# Tuning an antibody against a bacterial DUF427 domain-containing protein

The target, a bacterial DUF427 domain-containing protein: MAKGHTITIEQGTRRVRVVRDGRVLADSARPLVLRETGCPVRYYLPAEDVRLDLLTPSGTHTHCPFKGTASYWSLPDAPDLVWSYPDPKPDVAAIKGHLCFYEVEVE

The starting antibody Fv, with heavy and light chains each numbered sequentially: VH: EVQLVESGGDLVKPGGSLKLSCAASGFLFKYFDMSWVRQTPDKRLEWVATIYYRDGSTYYPDSVKGRFTISRDNAKNTLYLQMSSLKSEDSAMYYCARNGPYVNDGFDYWGQGTLVTVSA VL: DIVMTQSPSSLTVTAGEKVTMSCTSSQSLFNDDWGVNFLTWYQQKPGQPPKVLIYWAKYRHSGVPDRFTGSGSGTDFTLTISSVQAEDLAVYYCQNLEYYPLTFGGGTKLELK

A model of the two together, with the target as the first chain:
């Protein structure tokens, strides 16, 4: 029963939106759905579906030994709200350049 | 950047009660598990309590279980530790700590601490 | 409870020297589900709170200099500082995160000549 840590990525079929203070920060019909042992389901959105022009790059970087180094973006009232893996590890290459928010609305 | 500021430490008598607070800023508090860790006068570190953000479940070592309660107010970005039935061995510097973003990766940011002294 | 034992309790070295310190646990900290050891190293400089250095036994936290290396597995873990700098004067703690209660080691105090 005990397996090592696993990550699976599948093409999502449901629309995902991020709305904050009346503004749409992201709206994607093509989210990647990442499932990771012991973690909440995460939705990685193509960059073209994210309003990066409304977000400020952060100096924060975190290192996941399974996914690589994450870069972050913020709003003034929401520090490090969204992250991305610009150079992900081979097993999760599909999320390259996709952006992930802590919370999304799934339709 | 990430800041954790504890308050509420005081001198109390054995059997007394005290409530500690930790004001958090610089991160999305509601998406992080939070903990309290204490450092006794001999410099030993002891984990005291953890509260999980997803379901609010709480965990404690036997040394404080039943006497201490960790809680949080996400609207105020504040973590609490309610302490009761205090003993001399509870005397320590109490640190507010943020659990890291990965599973069981430790405590990635700590406050400056608040001092609790339990003495007759 | 998992007992975490650190050695030596203190050491004094000259700047630029390589330093190795040990942390052993009374039970294995290797987690089969994650394929990693749930062991974290902290640095506490005088008058400051602890600061995370290494998580999962060998992964440096963001901003930690390359001279800090964590290694080991199961019950035996090592923190190595390849070339000690003046700012590395601190007490170093290891912590079990595999089993509750989340116990710490007693610390290794690093002093410079």
């Amino acid at each position: 029963m005990a397996k090592g840590h696993t990550i699976t990525i599948e093409q999502g079929t449901r629309r995902v939106r991020v709305v904050r203070d009346g503004r749409v920060l992201a709206d994607s019909a093509r989210p990647l759905v990442l499932r990771e042992t012991g973690c909440p389901v995460r939705y990685y959105l193509p960059a073209e579906d994210v309003r990066l022009d409304l977000l400020t790059p952060s100096g924060t970087h975190t290192h996941c030994p399974f996914k690589g180094t994450a870069s972050y973006w913020s709003l003034p009232d929401a520090p490090d709200l969204v992250w991305s893996y610009p150079d992900p590890k081979p097993d999760v290459a599909a999320i390259k350049g996709h952006l992930c928010f802590y919370e999304v609305e799934v339709e | 950047e990430v800041q954790l500021v504890e308050s509420g430490g005081d001198l109390v008598k054995p059997g007394g009660s005290l409530k500690l607070s930790c004001a958090a800023s610089g991160f999305l508090f509601k998406y992080f598990d939070m903990s309290w860790v204490r450092q006794t006068p001999d410099k030993r570190l002891e984990w005291v309590a953890t509260i999980y953000y997803r379901d609010g479940s709480t965990y404690y070592p036997d040394s404080v279980k039943g006497r201490f309660t960790i809680s949080r107010d996400n609207a105020k970005n504040t973590l609490y530790l309610q302490m009761s039935s205090l003993k001399s061995e509870d005397s320590a510097m109490y640190y507010c700590a943020r659990n890291g973003p990965y599973v069981n990766d430790g405590f990635d940011y700590w406050g400056q601490g608040t001092l609790v002294t339990v003495s007759a | 409870d998992i007992v975490m034992t650190q050695s030596p309790s203190s050491l004094t070295v000259t700047a630029g020297e390589k330093v190795t310190m040990s942390c052993t646990s009374s039970q294995s900290l290797f987690n089969d589900d994650w394929g990693v050891n749930f062991l974290t190293w902290y640095q506490q400089k005088p008058g400051q709170p602890p600061k995370v250095l290494i998580y999962w036994a060998k992964y440096r936290h963001s901003g930690v200099p390359d001279r800090f290396t964590g290694s080991g597995s199961g019950t035996d873990f090592t923190l190595t500082i390849s070339s000690v700098q003046a700012e590395d004067l601190a007490v170093y703690y290891c912590q079990n995160l595999e089993y509750y209660p989340l116990t710490f080691g007693g610390g290794t105090k690093l002093e410079l000549k």

Every structure and binding outcome here is a prediction from modeling, not a measurement.

## 1. Heavy 102, light 97 and 100

Problem: Heavy Y102, in CDR-H3, hydrogen-bonds to target T62 and the C64 backbone and packs against H63 and C64. Light L97 and Y100 make no steady contact. How do heavy Y102→H, light L97→D and light Y100→I compare with the reference, our best design so far?

Solution: Computed binding holds level, so the starting design remains the reference. Histidine keeps the C64 packing and bonds to the target's H63 backbone, perhaps offsetting the lost bonds.

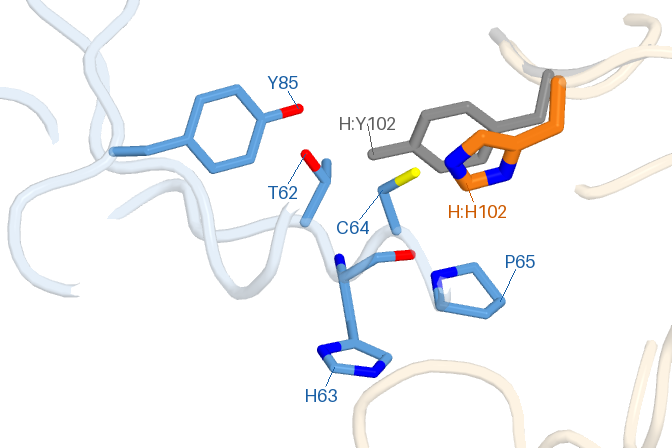
Heavy Y102→H beside target T62, H63 and C64, with the old side chain gray, the new one orange and target residues blue. Only one of the repeated predictions is pictured each time, with dashes for its possible hydrogen bonds; some don't hold up in repeat predictions, and the text doesn't count them.

## 2. Heavy 103, light 62

Problem: Light S62, in CDR-L2, hydrogen-bonds to the target's H61 backbone, while heavy V103 has no steady partner. What do light S62→W and heavy V103→I do?

Solution: Predicted affinity is about the same, and the reference stays. Tryptophan trades the bond for packing on target H61, H63 and T69, while light W34 loses target F66. These changes may cancel.

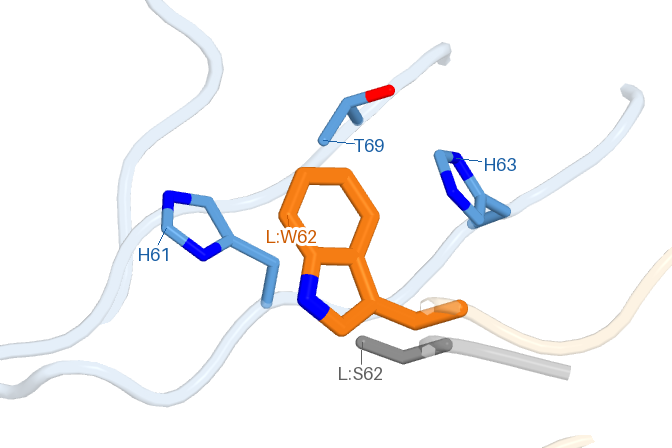
Light S62→W with target H61, H63 and T69.

## 3. Heavy 28 and 31

Problem: In CDR-H1, heavy L28 nestles against target A78, L81 and Y102. Heavy Y31 packs on target Y102 and E103, hydrogen-bonding to the latter. What follows from heavy L28→V and Y31→N?

Solution: A large predicted loss, with no reliable binding pose. Both side chains shrink, probably leaving this patch poorly covered.

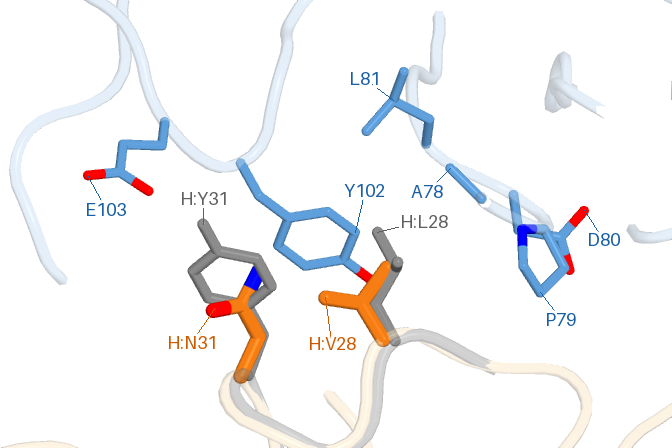
Heavy L28→V and Y31→N laid onto the earlier pose, near target A78, L81, Y102 and E103.

## 4. Heavy 54, light 32 and 35

Problem: Heavy R54 rests on target P40. In CDR-L1, light D32 grazes target A2, K3 and G4, and light G35 makes no steady contact. How do heavy R54→Y, light D32→W and light G35→E fare?

Solution: The candidate badly underperforms in silico, and its placement is uncertain. Added bulk and the loss of a flexible glycine may distort CDR-L1.

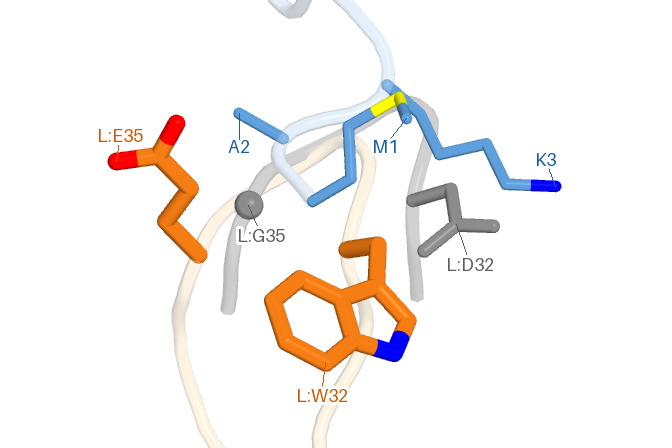
Light D32→W and G35→E near target M1, A2 and K3.

## 5. Heavy 28 and 53, light 35

Problem: Heavy L28 fills the target's A78/L81/Y102 patch, heavy Y53 brushes target P40 and R42, and light G35 has no steady partner. What about heavy L28→Y, heavy Y53→E and light G35→I?

Solution: Computed binding goes down sharply, leaving no dependable pose. Tyrosine may fit the leucine's site poorly, though either other mutation could be responsible.

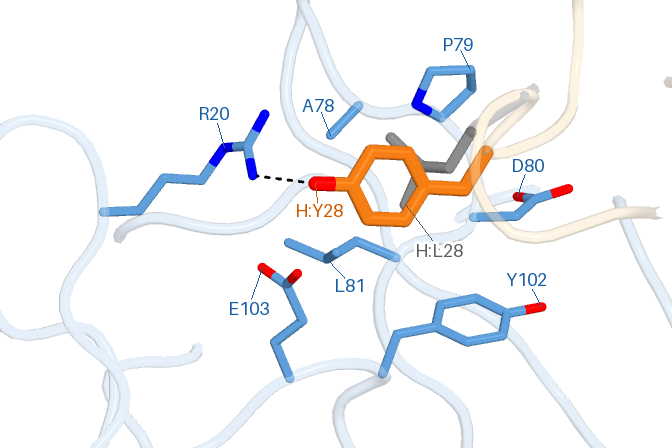
Heavy L28→Y among target A78, L81 and Y102.

## 6. Heavy 28, light 33

Problem: Heavy L28 packs on that same patch, and light D33 shares a backbone hydrogen bond with target H5. What happens with the conservative pair heavy L28→I and light D33→N?

Solution: The pair is expected to reduce affinity, and the model cannot settle on a pose. Size is preserved, so altered branching or lost charge may matter.

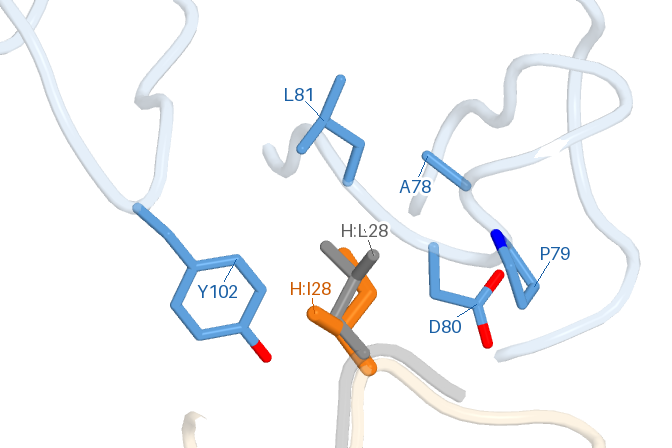
Heavy L28→I beside target A78, L81 and Y102.

## 7. Heavy 27, light 33

Problem: Heavy F27 skims target P79, while light D33 pairs with the target's H5 backbone. What is the effect of heavy F27→P and light D33→G?

Solution: It is computed to be strongly unfavorable, with no trustworthy pose. Proline restricts a backbone and glycine loosens it, so either loop could lose its shape.

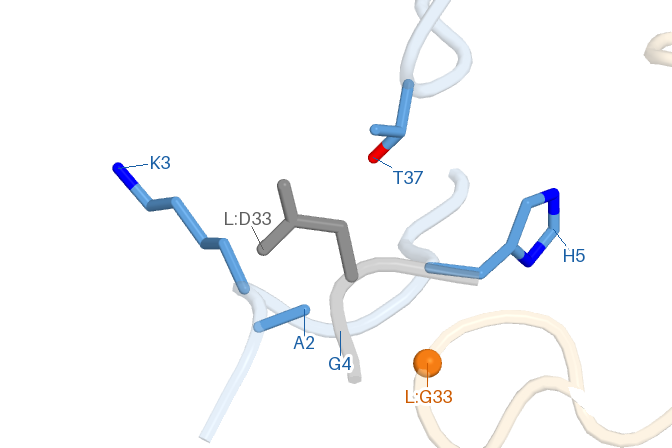
Light D33→G near target K3, G4 and H5.

## 8. Heavy 28, light 62

Problem: Heavy L28 contacts target A78, L81 and Y102, and light S62 bonds to the target's H61 backbone. How do heavy L28→F and light S62→R compare?

Solution: Computed binding goes down steeply, and the pose is unresolved. Four replacements for heavy L28 now accompany predicted losses, suggesting a shape-selective site, although none is tested alone.

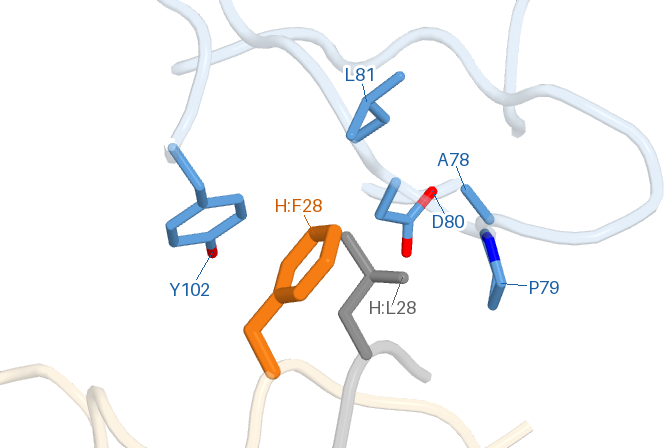
Heavy L28→F against target A78, L81 and Y102.

## 9. Light 32 and 55

Problem: Light D32 lies at the edge of the target's N-terminus, and framework residue light Y55 hydrogen-bonds to the target's H63 backbone. What comes of light D32→S and Y55→I?

Solution: A predicted loss, without a convincing pose. Isoleucine cannot make the tyrosine's bond, and serine removes a negative charge near target K3, but the cause is unclear.

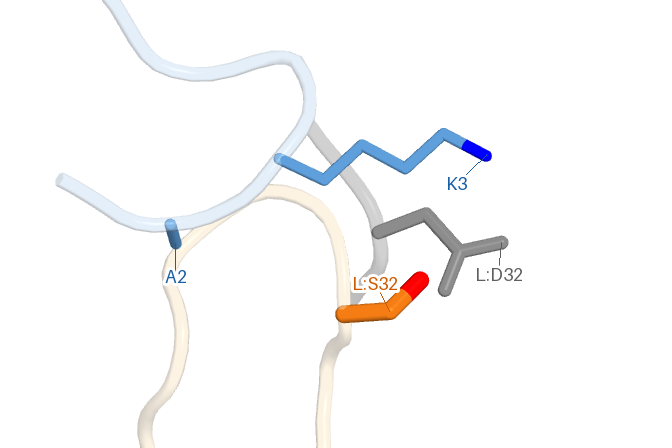
Light D32→S near target A2 and K3.

## 10. Heavy 54, light 34

Problem: Heavy R54 leans on target P40, and light W34 spans target H5, T37 and F66. What do heavy R54→Q and light W34→T change?

Solution: The candidate underperforms in silico. Glutamine only grazes target P40, threonine offers just a backbone bond to target H5, and light S62 loses its bond. Threonine is probably too small to replace the indole's packing.

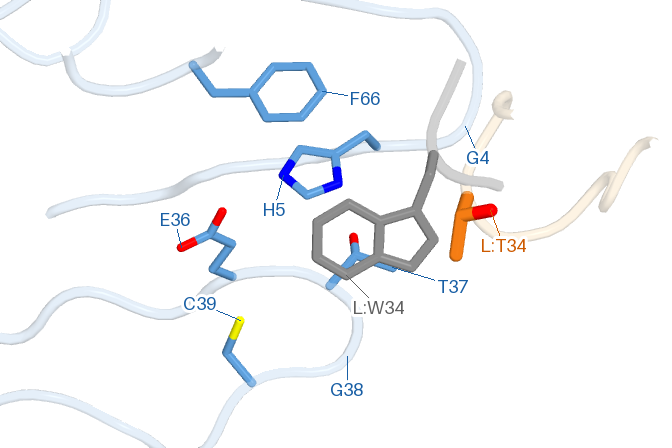
Light W34→T with target H5, T37 and F66.

## 11. Heavy 26, light 59

Problem: Heavy G26 brushes target P79, and light Y59 packs against target P65. Where do heavy G26→F and light Y59→M lead?

Solution: Computed binding goes down, and no clear pose emerges. Aromatic rings stack well on proline, an interaction that flexible methionine may not reproduce. The added phenylalanine could also interfere.

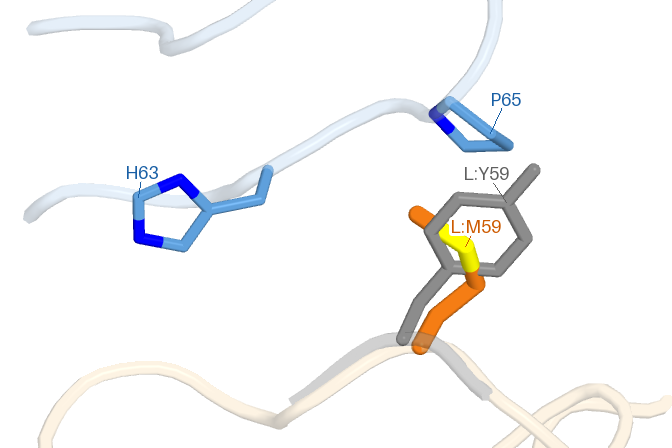
Light Y59→M beside target H63 and P65.

## 12. Heavy 52 and 99, light 62

Problem: Heavy Y52 and N99 lack steady contacts, while light S62 bonds to the target's H61 backbone. What about heavy Y52→S, heavy N99→S and light S62→W?

Solution: A predicted gain makes this the new reference. Tryptophan packs on target H61 and T69, light Y55 picks up P65, and light W34 loses F66. Since light S62→W also appears in neutral candidate 2, the serines may contribute indirectly, perhaps through loop shape.

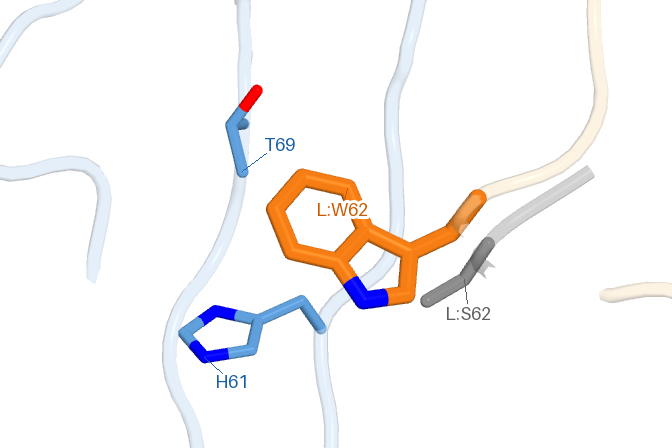
Light S62→W against target H61 and T69.

## 13. Heavy 26, light 100

Problem: Heavy G26 skims target P79 and D80, and light Y100 has no steady partner. Do heavy G26→D and light Y100→I matter?

Solution: Computed binding barely moves, and neither is kept. Their contacts are essentially unchanged, consistent with peripheral positions.

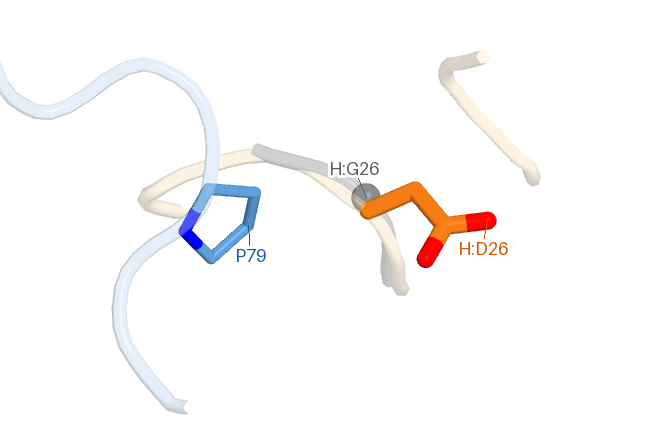
Heavy G26→D near target P79.

## 14. Heavy 26 and 102

Problem: Heavy G26 borders target P79 and D80, while heavy Y102 bonds to target T62 and C64 and packs on H63 and C64. How do heavy G26→D and Y102→I perform?

Solution: This candidate outperforms in silico and becomes the reference. Isoleucine keeps the packing without the bonds, and light W34 regains target F66. Heavy G26→D is part of neutral candidate 13, so isoleucine is the likelier contributor, suggesting that packing can suffice here.

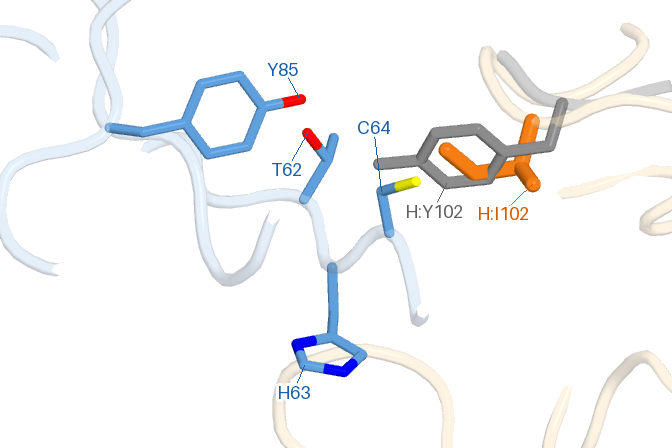
Heavy Y102→I beside target T62, H63 and C64.

## 15. Heavy 102, light 97 and 98

Problem: Heavy I102 packs on target H63 and C64, and light L97 and E98 make no steady contact. What results from heavy I102→Y with light L97→M and E98→Q?

Solution: The combination is computed to be unfavorable and is dropped. Yet tyrosine bonds to target T62 and the H63 and C64 backbones, so the contacts do not explain the outcome.

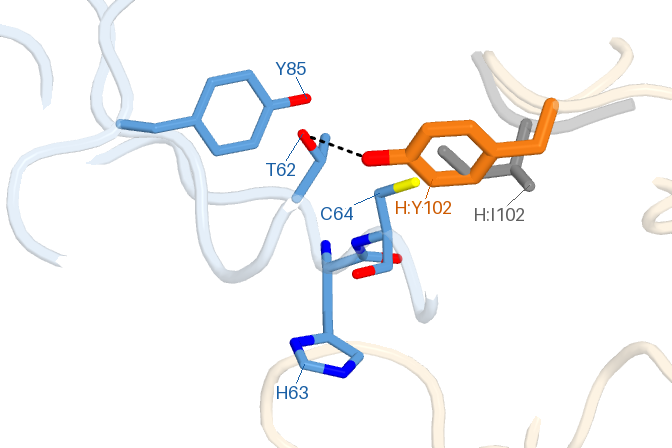
Heavy I102→Y with target T62, H63 and C64.

## 16. Heavy 53, 102 and 105

Problem: Heavy I102 still rests on target H63 and C64, heavy Y53 grazes target P40, and heavy D105 has no steady partner. What about heavy Y53→Q, I102→Y and D105→E?

Solution: Computed binding goes up, and all three carry forward. Tyrosine now bonds to target E36 and packs on E36, C39, C64 and F66, while heavy R54 leaves P40. The other two mutations make no steady contact but may help reposition the ring, whose value seems to depend on its surroundings.

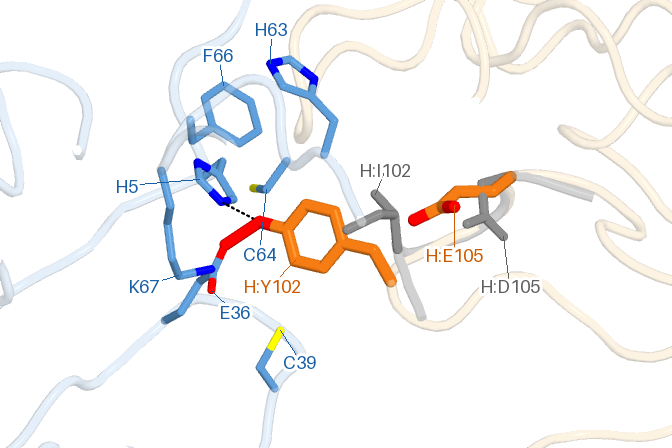
Heavy I102→Y and D105→E near target E36, C39, C64 and F66.

## 17. Heavy 103, light 55 and 98

Problem: Light Y55 bonds to the target's H63 backbone and packs on P65. Heavy V103 and light E98 lack steady contacts. How do heavy V103→I, light Y55→E and light E98→Q fare?

Solution: The trio is expected to enhance affinity and becomes the reference. Light E55 makes no steady contact, and heavy I103 only brushes target F66. Heavy Y102 leaves target E36 and C39 for T62 and H63, bonding to T62. This rearrangement may outweigh the lost light Y55 contacts.

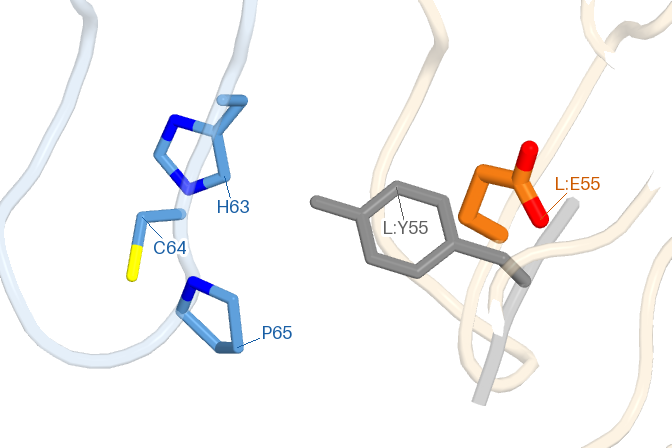
Light Y55→E near target H63, C64 and P65.

## 18. Light 36 and 100

Problem: Neither light V36, in CDR-L1, nor light Y100, in CDR-L3, steadily touches the target. What do light V36→L and Y100→I bring?

Solution: A predicted gain, and both are kept. The longer leucine reaches hydrophobic target P65 and F66. It is the likely cause, since light I100 still makes no steady contact and appears in two neutral candidates.

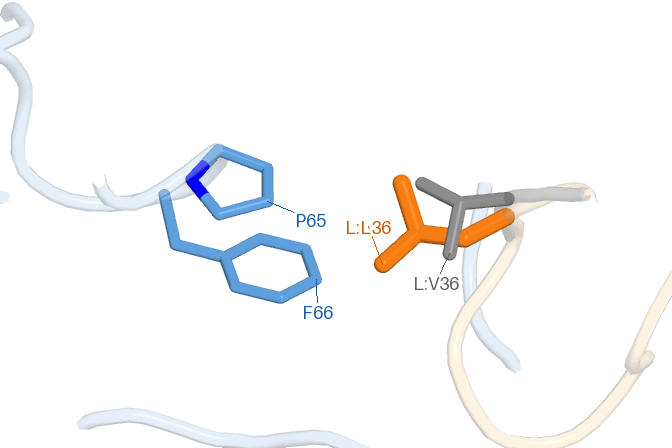
Light V36→L against target P65 and F66.

## What this target wants

Candidate 18 is the best overall, with a large predicted gain over the start and a confidently modeled interface.

Its sequence: VH: EVQLVESGGDLVKPGGSLKLSCAASDFLFKYFDMSWVRQTPDKRLEWVATISQRDGSTYYPDSVKGRFTISRDNAKNTLYLQMSSLKSEDSAMYYCARSGPYINEGFDYWGQGTLVTVSA VL: DIVMTQSPSSLTVTAGEKVTMSCTSSQSLFNDDWGLNFLTWYQQKPGQPPKVLIEWAKYRHWGVPDRFTGSGSGTDFTLTISSVQAEDLAVYYCQNLQYIPLTFGGGTKLELK

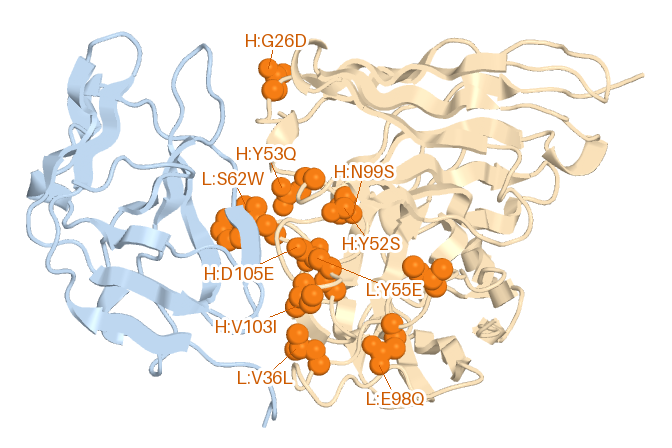
The final complex, with the target pale blue, the binder pale orange and side chains that differ from the start as orange spheres.

The predictions favor hydrophobic and aromatic coverage of the target's H61–F66 stretch. Light W62 packs on H61 and T69 and bonds to H61, light W56 and Y59 cover P65, and light L36 reaches P65 and F66. Heavy P101 rests on T62, while heavy Y102 packs along T62–C64 and bonds to T62 and Y85. Isoleucine also suits that position in one background.

On the flanks, the models favor heavy L28 and Y31 against target A78, L81, Y102 and E103, and a large light W34 across target H5, T37 and F66. Light D32 and D33 add backbone bonds to target K3–H5.

The predictions argue against replacing heavy L28, light D33 or light G35, shrinking heavy Y31 or light W34, or removing the ring of light Y59. Each warning comes from combined mutations, so individual blame remains uncertain.